The target is an Ig-like domain-containing protein from Araneoidea, possibly a single domain of it, and the binder is a nanobody.

Target sequence: MKTVQFECEAKGSRPPAIISWRKGSYKLKNAETRVSAQGNVTTSTLTITATSDDNGKFLYCQADNPAIPGSAIEDGWKLDVHCR

Starting nanobody: QVQLVESGGGLVQAGGSLRLSCAASGNLSNIHSVGWYRQTPGSQRELVATISDAKYFGAGNTNYVDSVKGRFTISGDNAKNTVYLQMSSLKPEDTAVYYCNLKKSPPGRFIRISYWGQGTQVTVSS

The two are predicted to dock like this:
Amino acid sequence: MKTVQFECEAKGSRPPAIISWRKGSYKLKNAETRVSAQGNVTTSTLTITATSDDNGKFLYCQADNPAIPGSAIEDGWKLDVHCR
Amino acid sequence: QVQLVESGGGLVQAGGSLRLSCAASGNLSNIHSVGWYRQTPGSQRELVATISDAKYFGAGNTNYVDSVKGRFTISGDNAKNTVYLQMSSLKPEDTAVYYCNLKKSPPGRFIRISYWGQGTQVTVSS
């Protein structure tokens, strides 16, 4: 098992963006979120314990401006976990 | 896929200087930032200095925590895949384990993967 840390950053959103994470279609709930002092940058930090079952799955981060319906943007990262 | 190895820590008297080195190896494409953090027992790891928007070592915008401004300098050597922290005018409150950090993200992306070294102890005596 290997611990991996990811960050997701959304700039320029007012009110602050809401950041959520999912692995494949499965929502993850264990992220830490920080908002900048000016309220315009949101950073979410997610630490996962990656296993071989995660190999090839995509980790997604979605950033949503809650004041603008349909504004959500999404980015993904392919997990590359090799057995030992 | 990225390995970070810190060196240069040790015991030094207040007012003294140390230079920390962090040698990076592995897949070093798409570097977003490199930097130094520190941690004391019972506290969370705190930012010390970063080079952000780095395409490679030594390029980008530097940022420092206020407590080290004017005393610490972050720099890099692209030929050696190494980032440095030059510490001067050291104070006992600078005593901590110092960690190297490297974050990767392809351009235009907002997800980053973060890698850490194992840390190097800096102890500043009065």

Every structure and outcome here is computed, and none rests on a binding measurement. Numbering is sequential along each chain, not by an antibody scheme. Residues numbered above 100 are the binder's, and all others are the target's.

The nanobody sits on the target's strands through its CDR3 loop. F110, R112 and S114 form backbone hydrogen bonds with E9, E7 and Q5, much like an added strand. Between them, I111 and I113 lie against a largely hydrophobic patch around W77, while K103, R109 and R112 make salt bridges. Each variant is compared with the template, the best design so far.

Problem. I111 touches W21, C61, D75, G76 and W77, and I113 touches V4, F6 and W77. What do I111V and I113F do together?

Solution. Predicted affinity is far lower, and no reliable pose emerges. Valine may leave a gap, or phenylalanine may crowd its neighbours.

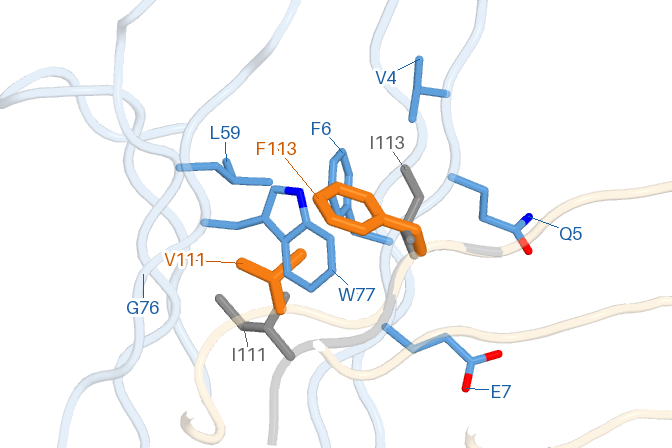
I111V and I113F, laid onto the template's pose near F6 and W77, with old side chains gray, new ones orange and target residues blue. Each close-up shows one of several predicted models, with close polar atoms joined by dashes; a bond that most other predictions lack is treated as absent in the text.

Problem. How does I111L fare at that same site between W21 and W77?

Solution. The prediction is about level, so the template stays. Leucine keeps isoleucine's contacts and adds F6, suggesting that a hydrocarbon of equal size fits comparably.

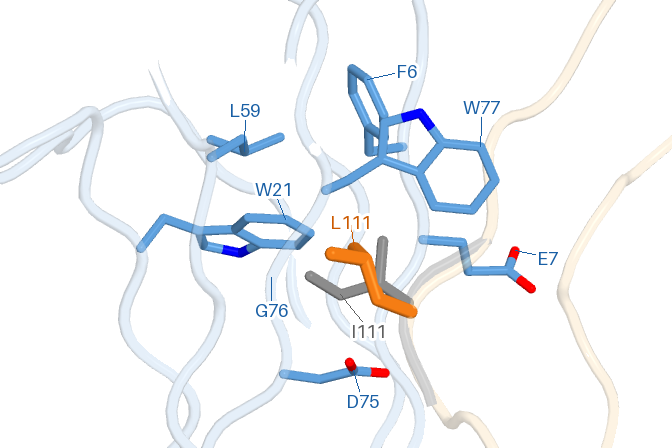
I111L among F6, W21 and W77.

Problem. K103 forms a salt bridge with E7. What follows from K103R?

Solution. The variant comes out far behind in the prediction, without a dependable pose. The charge is preserved, so arginine's larger, flatter tip may be the difficulty.

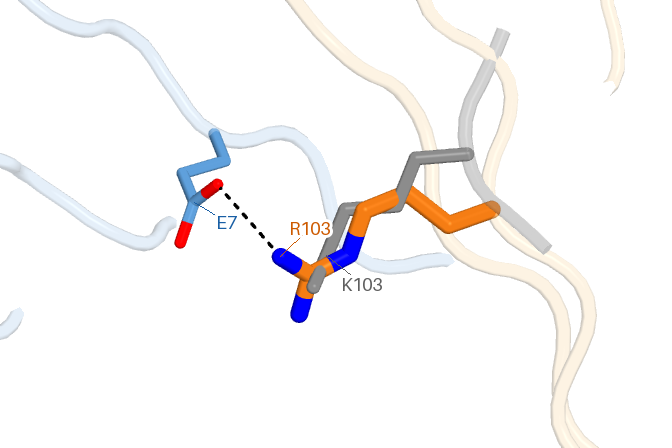
K103R beside E7.

Problem. I111 lies against the rings of W21 and W77. What is the effect of I111K?

Solution. This variant is predicted to bind much more weakly and cannot be placed with confidence. Burying a charge among those rings is probably costly.

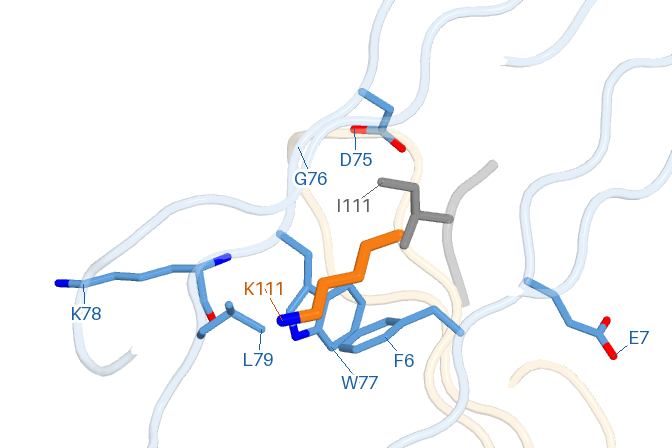
I111K laid onto the template's pose near D75, G76 and W77.

Problem. I111 also hydrogen bonds to D75 through its backbone. What happens with I111P?

Solution. Predicted affinity is much lower, and the pose is uncertain. Proline lacks an amide hydrogen and restricts the backbone, which probably disturbs this extended stretch.

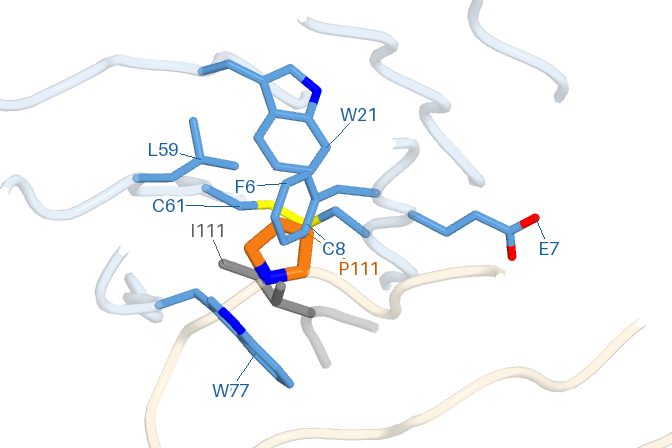
I111P laid onto the template's pose near W21, C61 and W77.

Problem. S114 hydrogen bonds to Q5 through both backbone and side chain. What does S114L do?

Solution. It falls far behind in the prediction, with no trustworthy pose. Leucine gives up the hydroxyl, and its shape may fit poorly here.

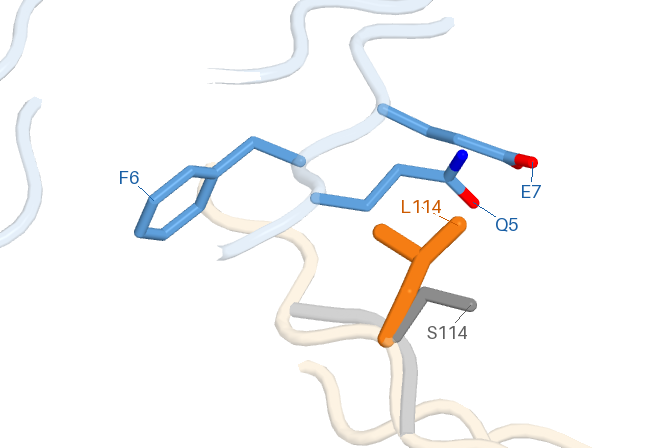
S114L laid onto the template's pose beside Q5, F6 and E7.

Problem. S105 only grazes W77, while R112 forms salt bridges with E7 and E9. How do S105Q and R112Y fare together?

Solution. The pair is predicted to bind far more weakly, and no convincing pose appears. Losing both salt bridges is a plausible cause, although glutamine may contribute.

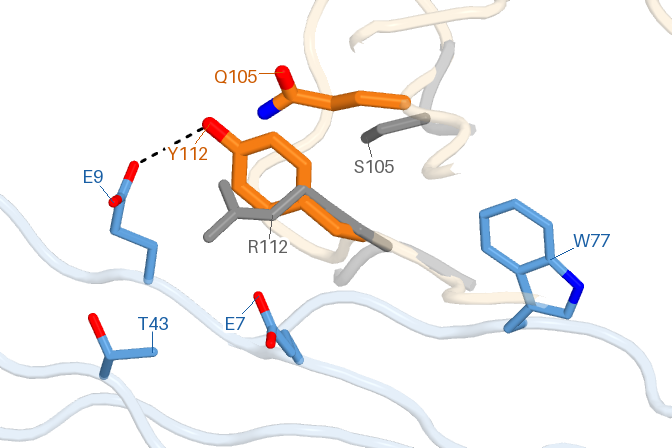
S105Q and R112Y with E7, E9 and W77.

Problem. I111 rests on the W77 patch and S114 on Q5. What comes of I111D with S114G?

Solution. Predicted affinity is far lower, with the pose unresolved. Aspartate would bring a negative charge into a nonpolar site beside D75, and glycine may loosen the strand. Either could be responsible.

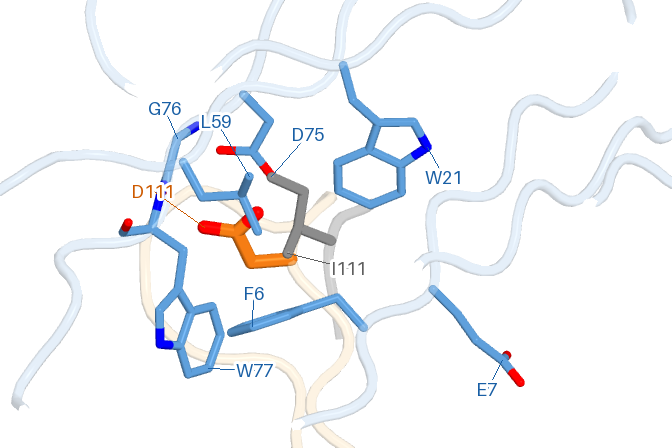
I111D, from the paired variant, laid onto the template's pose near W21, D75 and W77.

Problem. Q5 is the only target residue that S114 touches. What about S114I?

Solution. It comes out ahead in the prediction and becomes the template. The side-chain hydrogen bond goes, but the backbone bond stays, and isoleucine lies against Q5, F6 and E7. Unlike leucine, it branches right next to the backbone, which favors a strand shape and may explain their different outcomes.

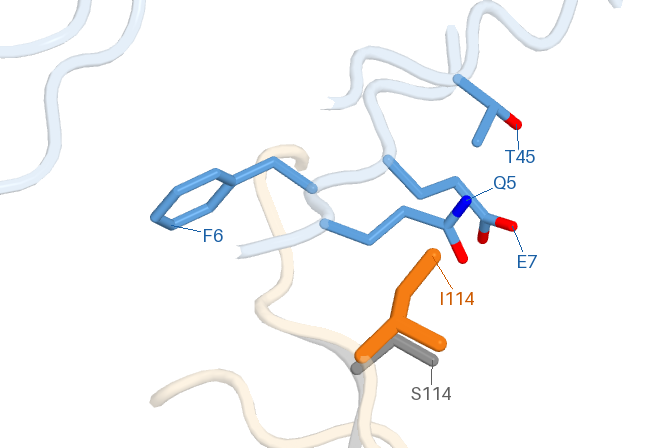
S114I beside Q5, F6 and E7.

Problem. K103 pairs with E7, and S105 brushes W77. What do K103L and S105R do?

Solution. Predicted affinity is much lower, and no pose is credible. Leucine cannot make the salt bridge, and an arginine two positions along apparently does not compensate, or may itself interfere.

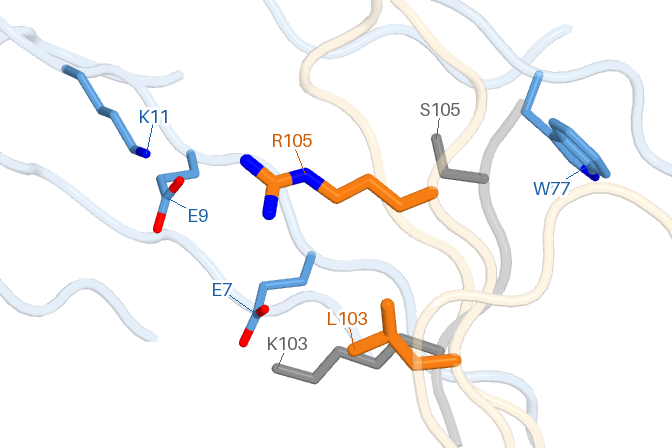
K103L and S105R with E7, E9 and W77.

Problem. R109 forms a salt bridge with D75 and a hydrogen bond to the G76 backbone, while I113 touches V4, F6 and W77. What follows from R109P with I113K?

Solution. The variant lands far behind in the prediction. Proline hardly reaches D75, and lysine keeps isoleucine's neighbours but puts a charge among them. Both could hurt.

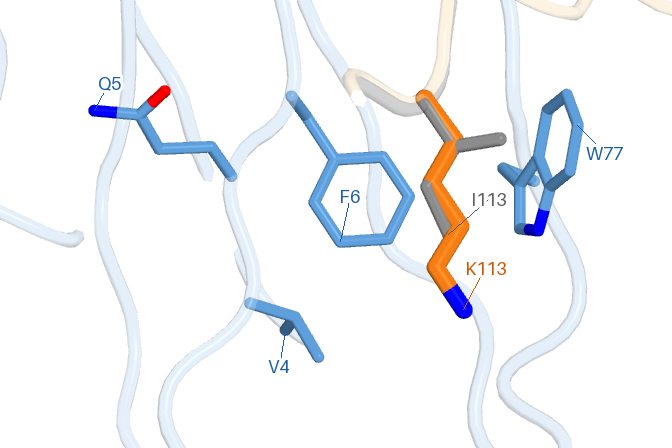
I113K, from the paired variant, among V4, F6 and W77.

Problem. How does I113M fare in the spot lined by V4, F6 and W77?

Solution. Predicted affinity is essentially unchanged, and I113 stays. Methionine touches the same residues, so a flexible nonpolar chain seems an adequate substitute.

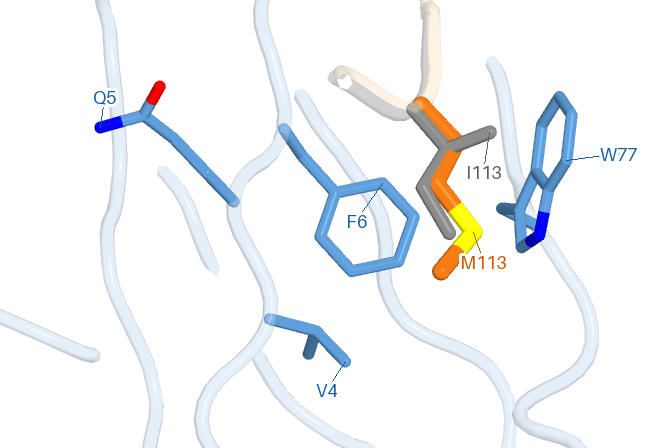
I113M among V4, F6 and W77.

Problem. R112 holds E7 by a backbone hydrogen bond, and both E7 and E9 by salt bridges. What is the effect of R112S?

Solution. The variant is predicted to bind more weakly. Only the backbone bond survives, which suggests that the charge pairing adds to what the strand provides.

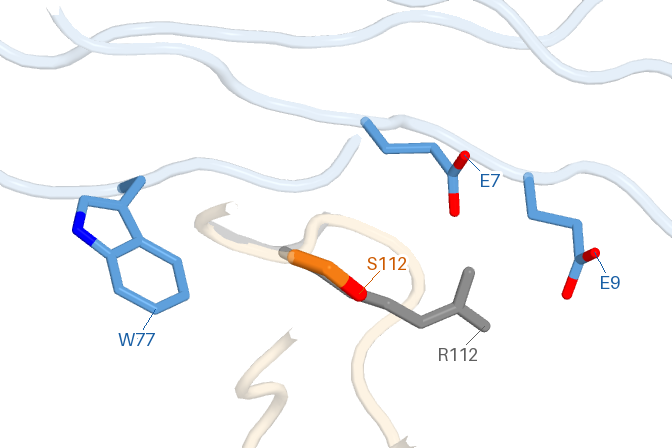
R112S near E7 and E9.

Problem. F110 touches C8, C61, I73, E74 and D75, and I114 touches Q5, F6 and E7. What happens with F110I and I114S?

Solution. Predicted affinity is lower. I110 keeps the backbone bonds but loses C61 and E74, while S114 regains its side-chain bond to Q5 and loses F6 and E7. Undoing the earlier gain at 114 could explain the drop, so F110I cannot be judged separately.

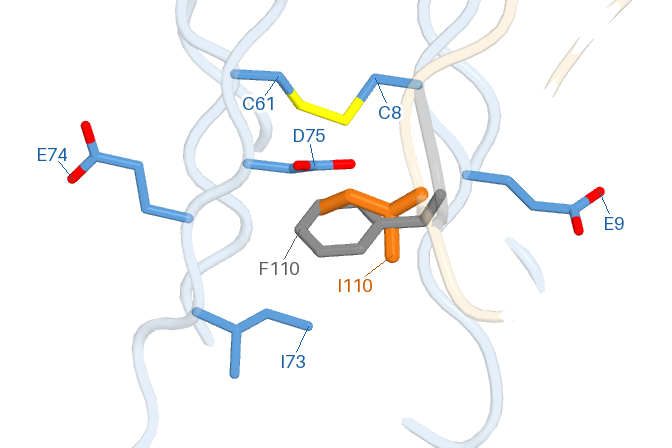
F110I, from the paired variant, near C8, C61 and I73.

Problem. S105 skims W77, and R109 engages D75 and G76. How do S105G and R109H fare?

Solution. Predicted affinity is higher, and both replacements enter the template. G105 still hardly meets W77. H109 rests on D75 and hydrogen bonds to it, without the salt bridge or the bond to G76. These contacts do not explain the gain, and neither replacement can be credited alone.

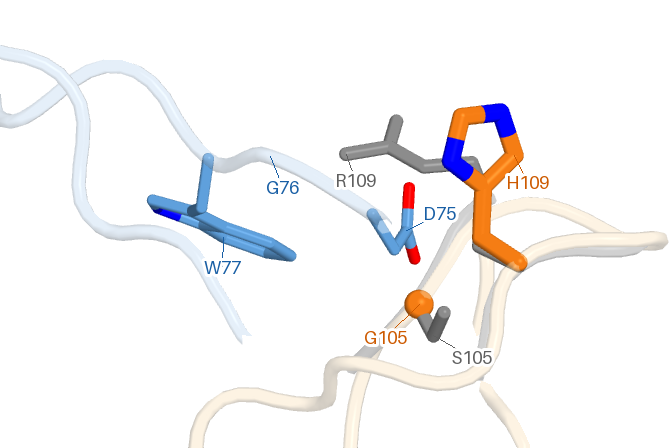
S105G and R109H near D75, G76 and W77.

Problem. F110 lies against C8, C61 and the stretch from I73 to D75. What does F110L do?

Solution. The prediction shows little difference, so F110 stays. Leucine loses C61 and E74 but retains C8, I73, D75 and the backbone bonds. An aromatic ring appears dispensable.

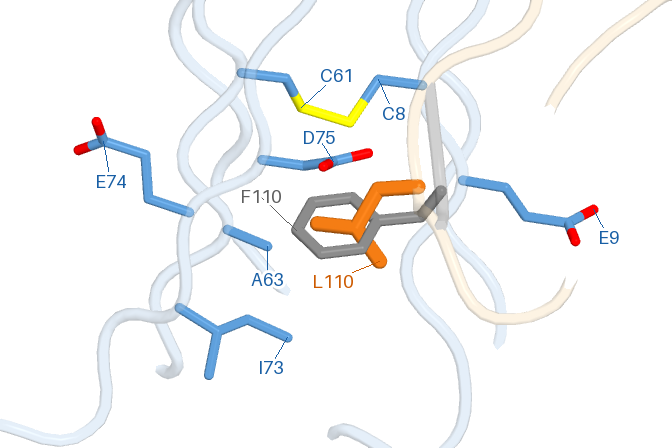
F110L near C8, C61 and I73.

Problem. With F110 beside C8 and I73, and I113 on V4, F6 and W77, what comes of F110L plus I113L?

Solution. The variant draws level in the prediction and is not carried forward. L110 sits as it does alone, L113 loses V4, and I111 gains F6. The nonpolar surface seems to tolerate modest reshaping.

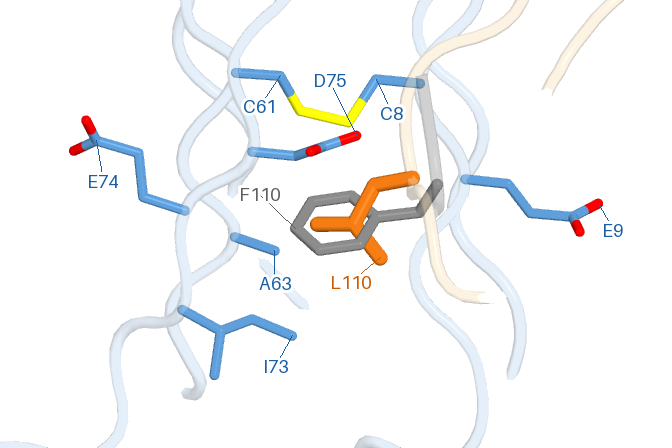
F110L, from the paired variant, near C8, I73 and D75.

Problem. F110 touches C8 and I73 among others, and I111 now touches Y60, C61, D75, G76 and W77. What about F110L with I111S?

Solution. This pair is predicted to bind far more weakly. L110 keeps all of phenylalanine's contacts. S111 touches C8 and hydrogen bonds to D75 and W77 but loses isoleucine's packing, and R112 no longer lies against E9. Since F110L alone is neutral, serine is the likely cause: its hydrogen bonds apparently cannot replace nonpolar bulk.

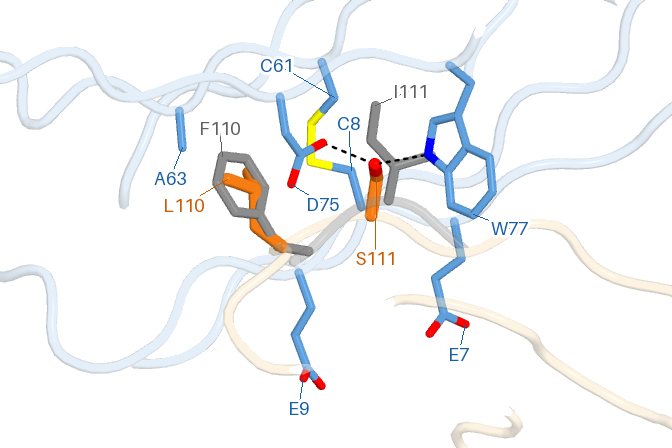
F110L and I111S near C8, C61, D75 and W77.

The best design overall carries S105G, R109H and S114I and comes out far ahead of the start in the prediction. Its modelled interface is moderately confident and also includes a hydrogen bond from framework residue W116 to Q5.

Final nanobody: QVQLVESGGGLVQAGGSLRLSCAASGNLSNIHSVGWYRQTPGSQRELVATISDAKYFGAGNTNYVDSVKGRFTISGDNAKNTVYLQMSSLKPEDTAVYYCNLKKGPPGHFIRIIYWGQGTQVTVSS

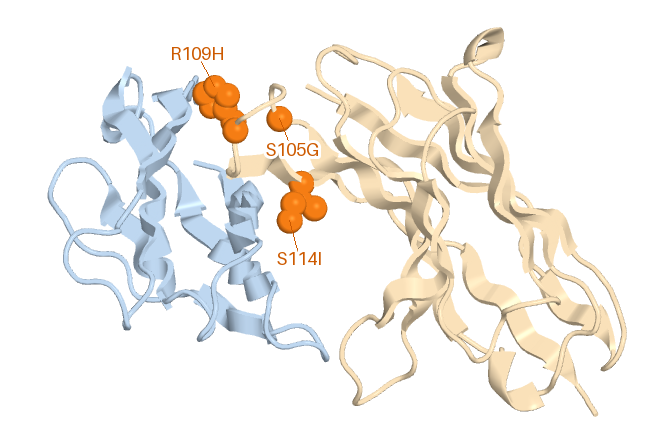
The final complex, with the target pale blue, the binder pale orange and the side chains that differ from the start as orange spheres.

For this target, the predictions favor an extended CDR3 whose backbone pairs with Q5, E7 and E9 and reaches D75. Position 111 needs isoleucine or leucine against W77, and variants with a charged, small or proline residue there all fall far behind. Its neighbours also suit nonpolar side chains: phenylalanine or leucine at 110, and isoleucine, methionine or leucine at 113. At 114, isoleucine is preferred to serine, and leucine is best avoided.

Facing the acidic E7 and E9, the predictions favor keeping K103 and R112, and even arginine is a poor substitute at 103. Histidine at 109 and glycine at 105 are favored as a pair. Proline at 109, lysine or phenylalanine at 113, and larger residues at 105 deserve caution, though each appears only alongside another replacement.